# Designing a nanobody against a Flavobacteriales methyltransferase domain protein

The target is a methyltransferase type 12 domain-containing protein from Flavobacteriales: MKTVPNETNIVDYYQKQIKKHGFGAKGMDWKNEETQFLRFKTINKFIDFSNMPSILDVGCGGGGYLKYCIDHDLDLKYKGIDIVPEMVERVKKVYGTDKALIKEIKDVSENFDYVIASGTYNAKLDVDSKDWEEYVFDSIKHMFRVSNHKVILNLMTPYVDYEYDRLYYPDLNRLTSYIVKNITRNFSIDHSYELYEFTLVIYK

The starting nanobody, numbered sequentially along its chain: EVQLVESGGGLVQAGGSLRLSCAASGSDFGPEAMGWYRQAPGKQRVVVASILSGGSTTYSNSVKGRFTISRDNAKNTVYLQMNSLKPEDTAVYYCWLEDFMGFGYWGQGTQVTVSS

The predicted pose of the binder on its target:
Amino acid sequence: MKTVPNETNIVDYYQKQIKKHGFGAKGMDWKNEETQFLRFKTINKFIDFSNMPSILDVGCGGGGYLKYCIDHDLDLKYKGIDIVPEMVERVKKVYGTDKALIKEIKDVSENFDYVIASGTYNAKLDVDSKDWEEYVFDSIKHMFRVSNHKVILNLMTPYVDYEYDRLYYPDLNRLTSYIVKNITRNFSIDHSYELYEFTLVIYK
Amino acid sequence: EVQLVESGGGLVQAGGSLRLSCAASGSDFGPEAMGWYRQAPGKQRVVVASILSGGSTTYSNSVKGRFTISRDNAKNTVYLQMNSLKPEDTAVYYCWLEDFMGFGYWGQGTQVTVSS
Repeated sequence: MKTVPNETNIVDYYQKQIKKHGFGAKGMDWKNEETQFLRFKTINKFIDFSNMPSILDVGCGGGGYLKYCIDHDLDLKYKGIDIVPEMVERVKKVYGTDKALIKEIKDVSENFDYVIASGTYNAKLDVDSKDWEEYVFDSIKHMFRVSNHKVILNLMTPYVDYEYDRLYYPDLNRLTSYIVKNITRNFSIDHSYELYEFTLVIYK
Repeated sequence: EVQLVESGGGLVQAGGSLRLSCAASGSDFGPEAMGWYRQAPGKQRVVVASILSGGSTTYSNSVKGRFTISRDNAKNTVYLQMNSLKPEDTAVYYCWLEDFMGFGYWGQGTQVTVSS
């Protein structure tokens, strides 16, 4: 069973960022954060909101996705999970005590209509890329395990003119081969929007 | 610590040109979006132009056709080529960036003064 690589260092990093900047784009001060709206809009293209679906937000941060859905009058049964306690407490304080838990995806036993991750796996910090890849692939398998309809996540694209050392740029051949071998043949990739990322959709 | 260093401001006659530069350093995740805001005396800070890491650009209506934004991703640097300058372009110009985690940062500003 995989755990978050270097979890203490990752949690410490985000705690320092929260103290320095507040919650940033992950749920608070998004007035000039048009890229986050494009990410959430892209995820929502693959969700049917007509029956108030249950949605698990993996790596929910301070609740930015939930805020986006509320601001756009979308009805959902929301649950967020994050490993950073301050993120979960922010979501509970602003949106309700039942809206988030400190938890890793491997420990989720409840099923959801949709399981999403927005930017959750992009910052690997100083973790070795192969160790981070294994964590991400295992996390996707667990997201699929608890989904009823779809897993939807965005990741950095490897098709960039430069790479930053602390970001994760997946190998698309290895990623898609892992999905087909270990999860399902039914997936799509949306690489059609104006960010250095793609959205992976895995269908149940 | 993220630092933004603007350069290229100054005094220029109407009809002239200036090129602003802004170099970002200390960013853990690099800039996903960069751009320029300006603040004229007694006015609110307003957007001038922005550019995404993939090259997509946006301009305010007041500068379209006169200003060009560009970036050098390897240097984490954004540029603003300002042509056909008018006295109403007089302002403090602030470099701005948003990193790949969504955190925003501002430079200290550089003065642009356009004389008639």

All structures and binding effects described here are computed predictions, not experimental measurements.

1. What follows from Gly54→Pro/Phe103→Trp, when Gly54 in the binder's CDR2 loop grazes target Tyr196 and Phe103 in CDR3 rests against target Gln17 and His21? Predicted affinity increases, and this variant becomes the parent sequence for further substitutions. Pro54 meets target Glu194, Leu195 and Tyr196, while Trp103 keeps both partners. A stiffer loop or a broader ring could be responsible.

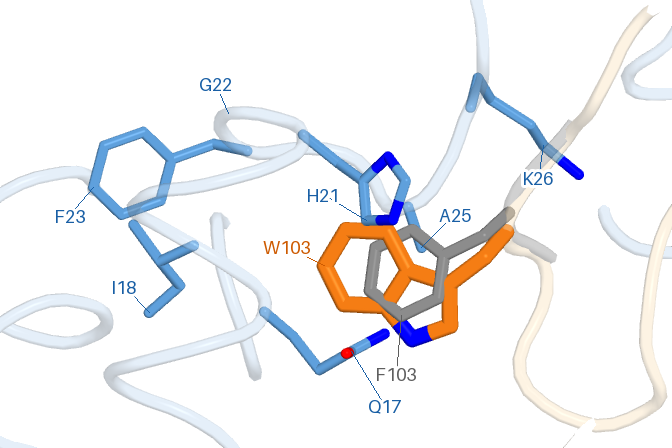
Phe103→Trp, with the old side chain gray, the new one orange and target residues, including Gln17 and His21, blue. Only one of the repeated predictions is pictured each time, with dashes for its possible hydrogen bonds; the discussion ignores those that don't recur across predictions.

2. Glu98 in CDR3 hydrogen-bonds to target Thr35, so what does shortening it with Glu98→Asp do? The variant is more likely to bind, by the model, and is carried forward. Asp98 loses the bond and only brushes target Asn32. The contacts do not explain the gain, though withdrawing a negative charge from the interface may help.

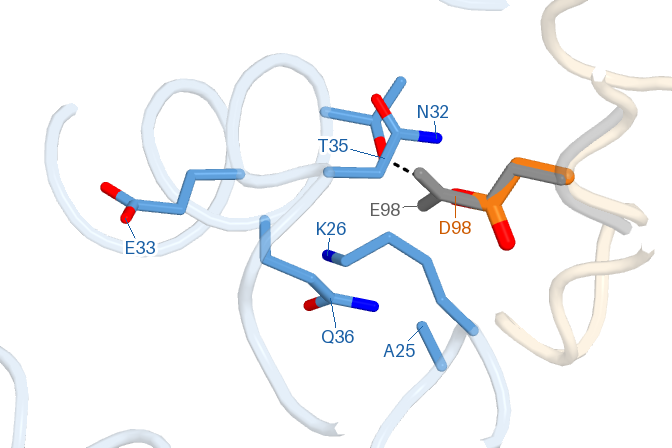
Glu98→Asp beside target Asn32, Thr35 and Gln36.

3. How does CDR3 take Gly102→Ala/Tyr105→Ile, where the glycine has no stable partner and the tyrosine lies against target His21? Predicted affinity decreases sharply, so the parent sequence stays. Ala102 forms a backbone hydrogen bond with target Ala25, but Ile105 only skims His21 and Lys31. Losing the aromatic ring, the glycine's flexibility or both may outweigh that bond.

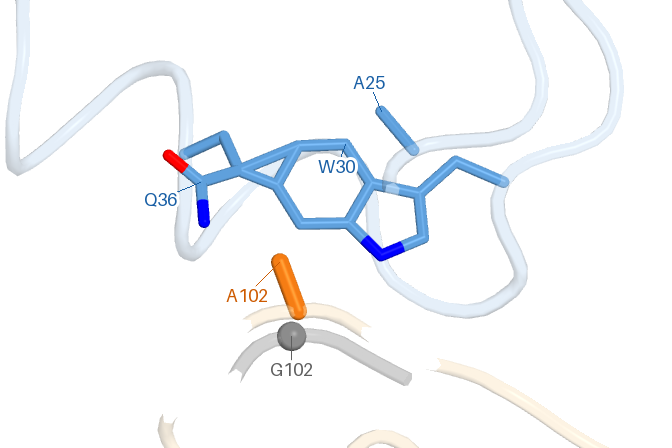
Gly102→Ala with target Ala25, Trp30 and Gln36.

4. In the parent sequence, Trp103 now hydrogen-bonds to target Tyr13 as well as touching Gln17 and His21. What does Trp103→Ile do? It lowers predicted affinity and is dropped. Ile103 still reaches Gln17 and His21 but cannot donate a side-chain hydrogen bond, suggesting that the indole's NH or its flat surface matters.

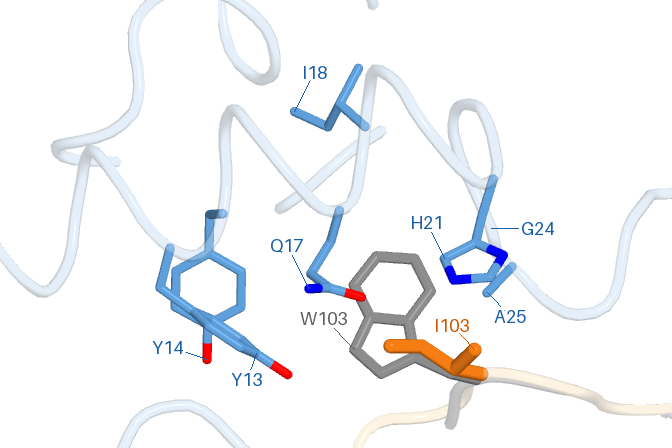
Trp103→Ile near target Tyr13, Gln17 and His21.

5. What happens with Gly102→Ala alone, at a CDR3 position with no lasting target contact? By the model, binding is less likely, and glycine stays. Ala102 makes only glancing contact with target Gly24 and Gln36, so the loop may need glycine's small size or backbone freedom. The loss is milder than in variant 3, implying that Tyr105→Ile adds a cost there.

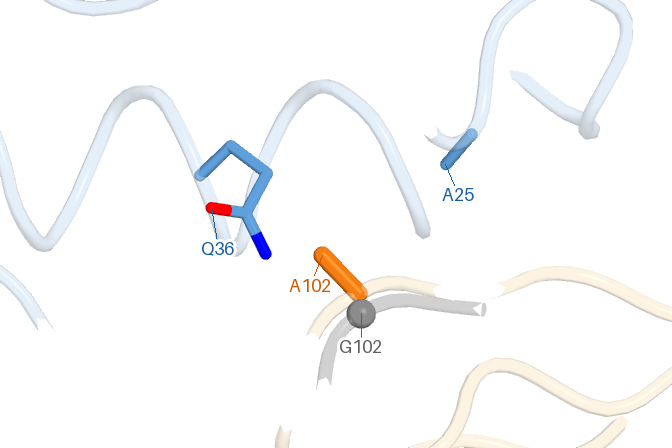
Gly102→Ala next to target Ala25 and Gln36.

6. Trp103→Phe restores the starting ring in place of the one contacting target Tyr13, Gln17 and His21. How do the two compare? Predicted affinity decreases with phenylalanine, so tryptophan remains. Like isoleucine, Phe103 retains Gln17 and His21 without the bond to Tyr13. Aromatic character alone seems insufficient, which points to tryptophan's size or its hydrogen-bond donor.

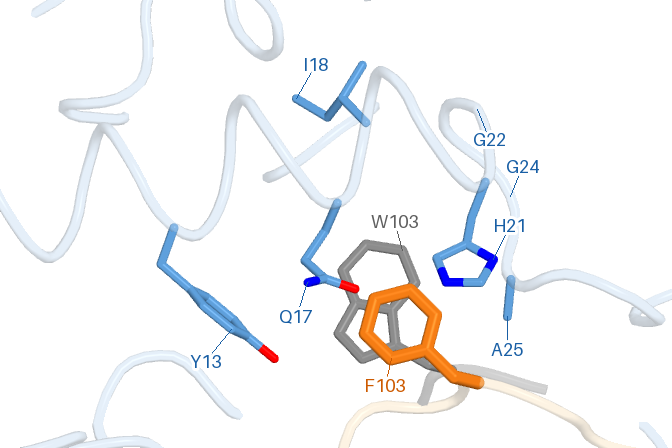
Trp103→Phe among target Tyr13, Gln17 and His21.

7. In CDR3, Phe100 nestles against target Met156, Leu167 and Tyr196, and Tyr105 against His21. What comes of Phe100→Trp/Tyr105→Phe? The model makes this variant less likely to bind, and it is set aside. Both new rings keep the same partners, so these contacts leave the loss unexplained. Extra bulk at 100 or the missing hydroxyl at 105 could contribute.

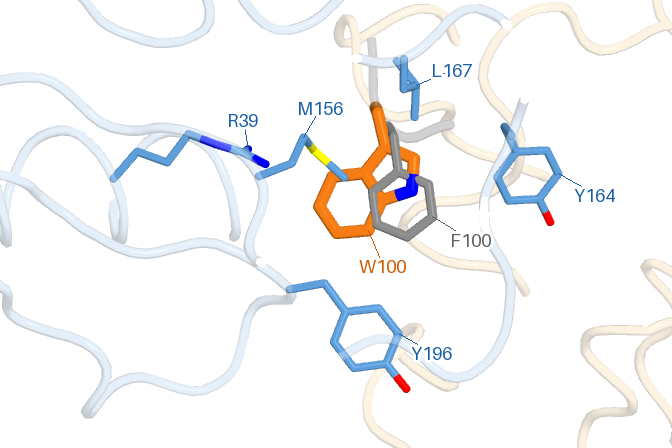
Phe100→Trp with target Met156, Leu167 and Tyr196.

8. Phe29 in CDR1 contacts target Tyr13, Leu125, Arg166 and Leu167, while the binder's Asp98 grazes Asn32. Where does Phe29→Leu/Asp98→Asn lead? Predicted affinity is essentially unchanged, and the parent sequence stands. Leu29 keeps only Tyr13 and Leu167, whereas Asn98 sits more closely against Asn32. A loss and a gain may cancel, or neither may matter much.

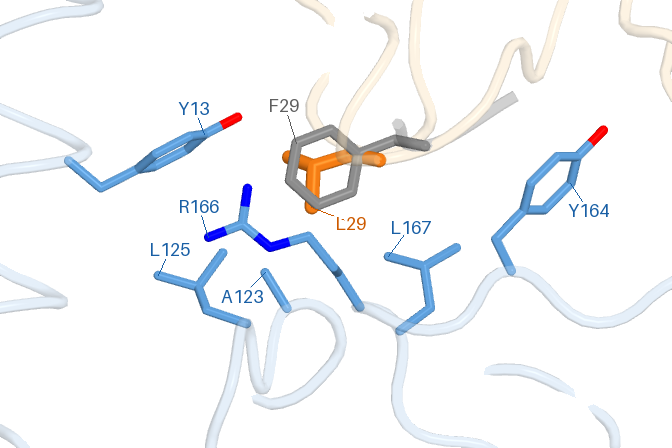
Phe29→Leu near target Tyr13, Leu125, Arg166 and Leu167.

9. Ser27 and Gly30 in CDR1 lightly touch target Tyr164; in CDR3, Trp96 meets target Asn32 and Trp103 engages Tyr13, Gln17 and His21. What is the effect of Ser27→Gln/Gly30→Phe/Trp96→Ser/Trp103→Thr? Predicted affinity decreases, and none is kept. The nanobody shifts, with Phe30 reaching target Tyr164, Arg166 and Leu167 as its neighbor Phe29 loses Tyr13, Leu125 and Arg166. Gln27 and Ser96 find no stable partner, and Thr103 retains only His21. Removing the tryptophans plausibly contributes.

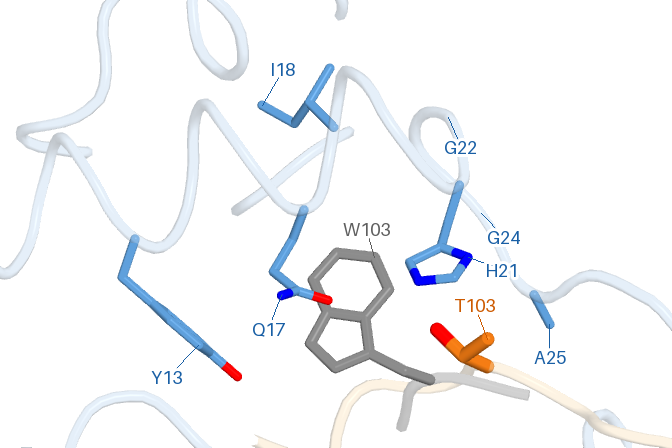
Trp103→Thr beside target Tyr13, Gln17 and His21.

10. Glu32 in CDR1 touches target Thr35 and Leu195 and forms a salt bridge with Arg39, but lies near the like-charged Glu197. With binder Ser27 just reaching target Tyr164, how does Ser27→Arg/Glu32→Gln fare? It is far less likely to bind, by the model, and is discarded. Gln32 keeps Thr35 and Leu195 without the salt bridge, and Arg27 brushes target Arg166. The lost charge pair is a likely cause, perhaps compounded by repulsion between the arginines.

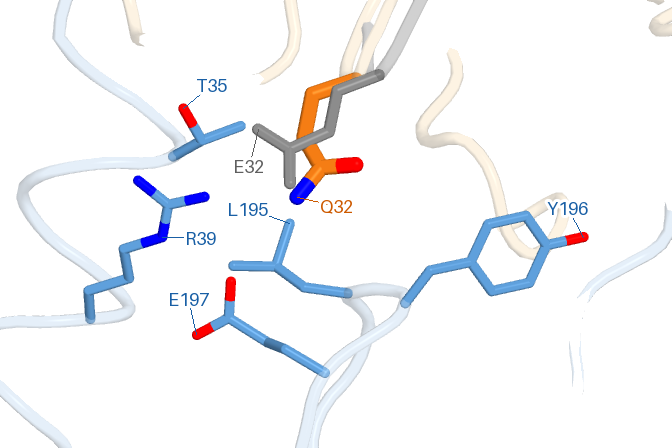
Glu32→Gln with target Thr35, Arg39, Leu195 and Glu197.

11. What about Phe29→Leu/Pro31→Ala/Ser53→Gly/Asp98→Gln, spread over all three loops? Beforehand, Phe29 contacts target Tyr13, Leu125, Arg166 and Leu167, Ser53 rests on target Tyr196, and Pro31 and Asp98 graze target Tyr164 and Asn32, respectively. Predicted affinity increases, giving a new parent sequence. Leu29 keeps Tyr13 and Leu167, Ala31 still grazes Tyr164, and Gly53 gains a backbone hydrogen bond to Tyr196. Gln98 bonds to target Thr35 as glutamate does, but without the charge. These bonds may help, though no substitution can be credited alone.

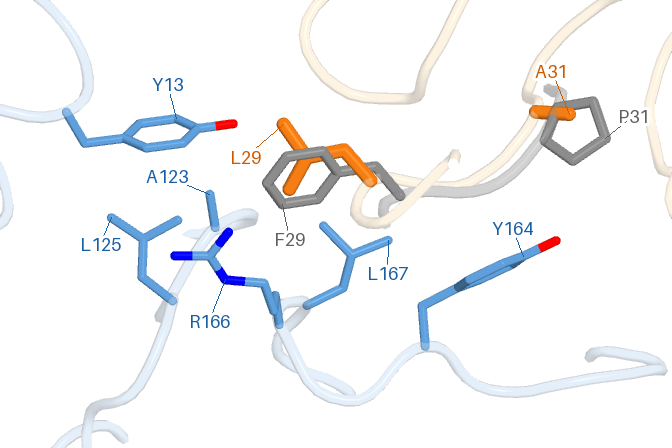
Phe29→Leu/Pro31→Ala near target Tyr13, Tyr164 and Leu167.

12. Binder Ala31 skims target Tyr164, Ala33 in CDR1 and Ser50 in CDR2 lack stable partners, and Met101 in CDR3 lies against target Tyr14 and Ala123. What does Ala31→Lys/Ala33→Gln/Ser50→Arg/Met101→Leu bring? A large decrease in predicted affinity leaves the parent sequence in place. Lys31 bonds to Tyr164, Gln33 brushes target Asn32 and Thr35, Arg50 bonds to Asn32 and pairs with target Glu34, and Leu101 keeps methionine's partners. However, the binder's framework residues Asn73 and Asn76 lose their hydrogen bonds to the target, which may outweigh these additions.

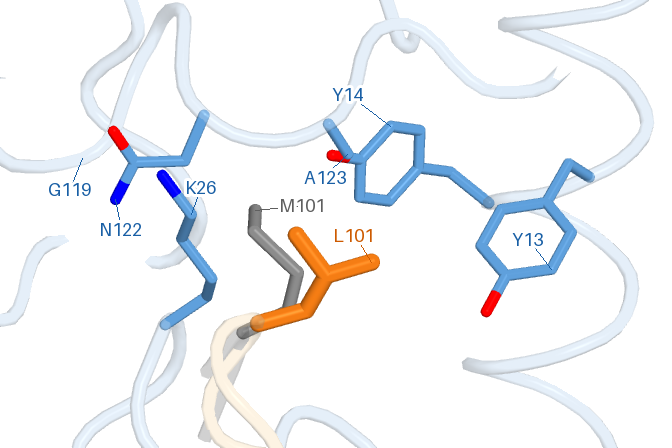
Met101→Leu beside target Tyr14 and Ala123.

13. Ser27 in CDR1 makes only slight contact with target Tyr164. How does the much larger side chain of Ser27→Trp do? Predicted affinity stays about level, and the substitution is not adopted. Trp27 lies against Tyr164, while binder Asn73 loses a hydrogen bond to target Tyr196, possibly an even trade.

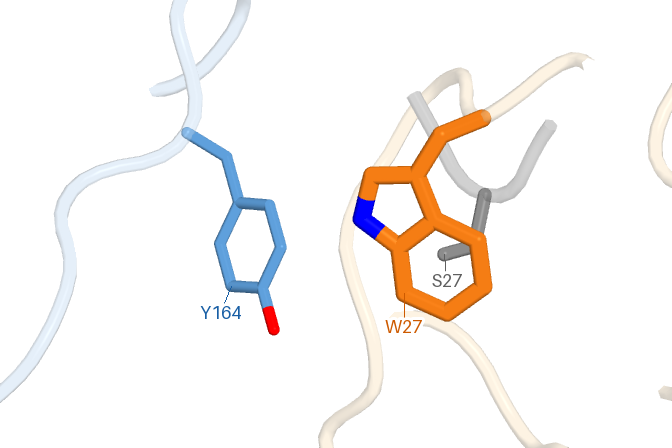
Ser27→Trp next to target Tyr164.

14. In CDR3, Leu97 has no persistent target contact and Gly104 grazes target Trp30. What results from Leu97→Phe/Gly104→Asn? Binding becomes less likely in the model, so both are dropped. Phe97 finds no partner either, and Asn104 only brushes target His21. The contacts offer little explanation, although larger residues might disturb the loop's shape.

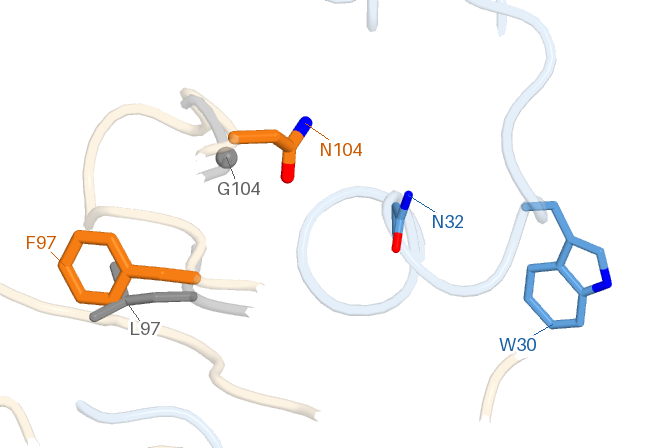
Leu97→Phe/Gly104→Asn with target Trp30 and Asn32.

15. Asp28 in CDR1 forms a salt bridge with target Arg166, and its neighbor Ser27 skims target Tyr164. Which way does Ser27→Trp/Asp28→Phe go? Predicted affinity increases, and the pair enters the parent sequence. Trp27 now settles against target Tyr13, Leu125 and Arg166, while Phe28 only grazes Tyr164 and Arg166. Since Ser27→Trp alone changes little, replacing Asp28 may let the tryptophan reach a more favorable patch, repaying the lost salt bridge.

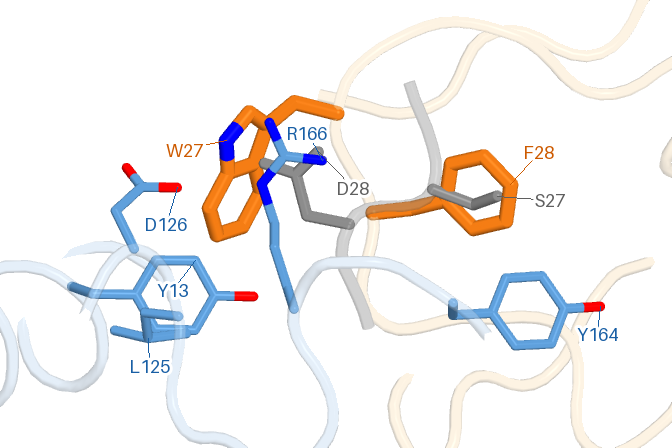
Ser27→Trp/Asp28→Phe, with the old binder laid onto the new pose, near target Tyr13, Leu125, Tyr164 and Arg166.

16. Binder Phe28 lightly touches target Tyr164 and Arg166, as Ala33 does target Lys31; Leu52 rests on target Thr35, and Phe100 on target Met156, Tyr164 and Leu167. How does Phe28→Met/Ala33→Gly/Leu52→Thr/Phe100→Ile compare? Predicted affinity decreases steeply, and the variant is rejected. Met28 brushes only Arg166, Gly33 loses contact, Thr52 meets target Leu195 instead, and Ile100 gives up Tyr164. Smaller side chains probably fill the interface less well, though their effects cannot be separated.

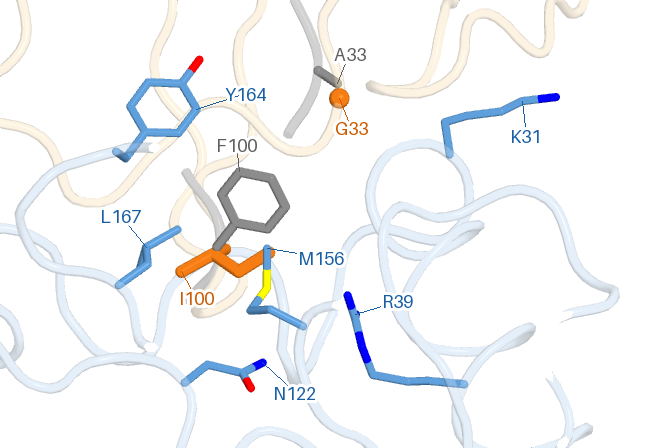
Ala33→Gly/Phe100→Ile with target Lys31, Met156, Tyr164 and Leu167.

The best design is variant 15, which carries Ser27→Trp/Asp28→Phe/Phe29→Leu/Pro31→Ala/Ser53→Gly/Gly54→Pro/Glu98→Gln/Phe103→Trp. By the model, it is far more likely to bind than the starting nanobody, and its interface is predicted with moderate confidence.

Its sequence is: EVQLVESGGGLVQAGGSLRLSCAASGWFLGAEAMGWYRQAPGKQRVVVASILGPGSTTYSNSVKGRFTISRDNAKNTVYLQMNSLKPEDTAVYYCWLQDFMGWGYWGQGTQVTVSS

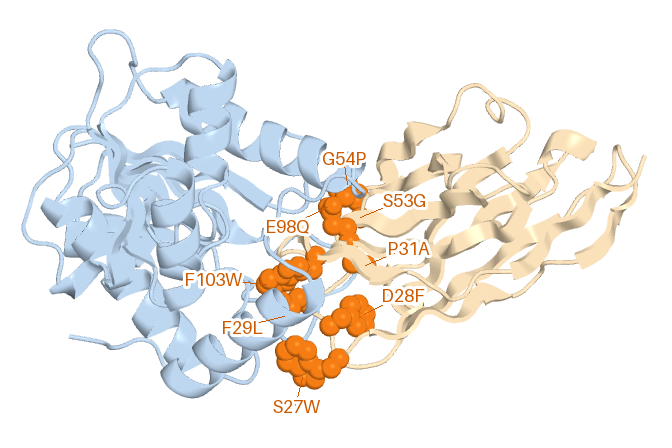
The final complex, with the target pale blue, the binder pale orange and side chains that differ from the start as orange spheres.

What does this target want from a binder? The predictions most clearly favor tryptophan at 103, which outperforms phenylalanine and isoleucine against the target helix bearing Gln17 and His21. Nearby in the binder, they favor glycine at 102 and, less certainly, tyrosine at 105. Hydrophobic contact also comes from Phe100 against target Met156, Tyr164 and Leu167, from Met101 against target Tyr14 and Ala123, and from Trp27, when paired with Phe28, against target Tyr13, Leu125 and Arg166.

Among polar contacts, the predictions favor an acid at 32 facing target Arg39, neutral glutamine at 98 reaching target Thr35, and Gly53 and Pro54 presenting the backbone to target Tyr196, though these preferences all rest on combined substitutions. They argue against enlarging Gly102, shrinking the CDR3 aromatic residues, or adding long, positively charged side chains at the expense of the framework's hydrogen bonds to target Asp161 and Tyr164.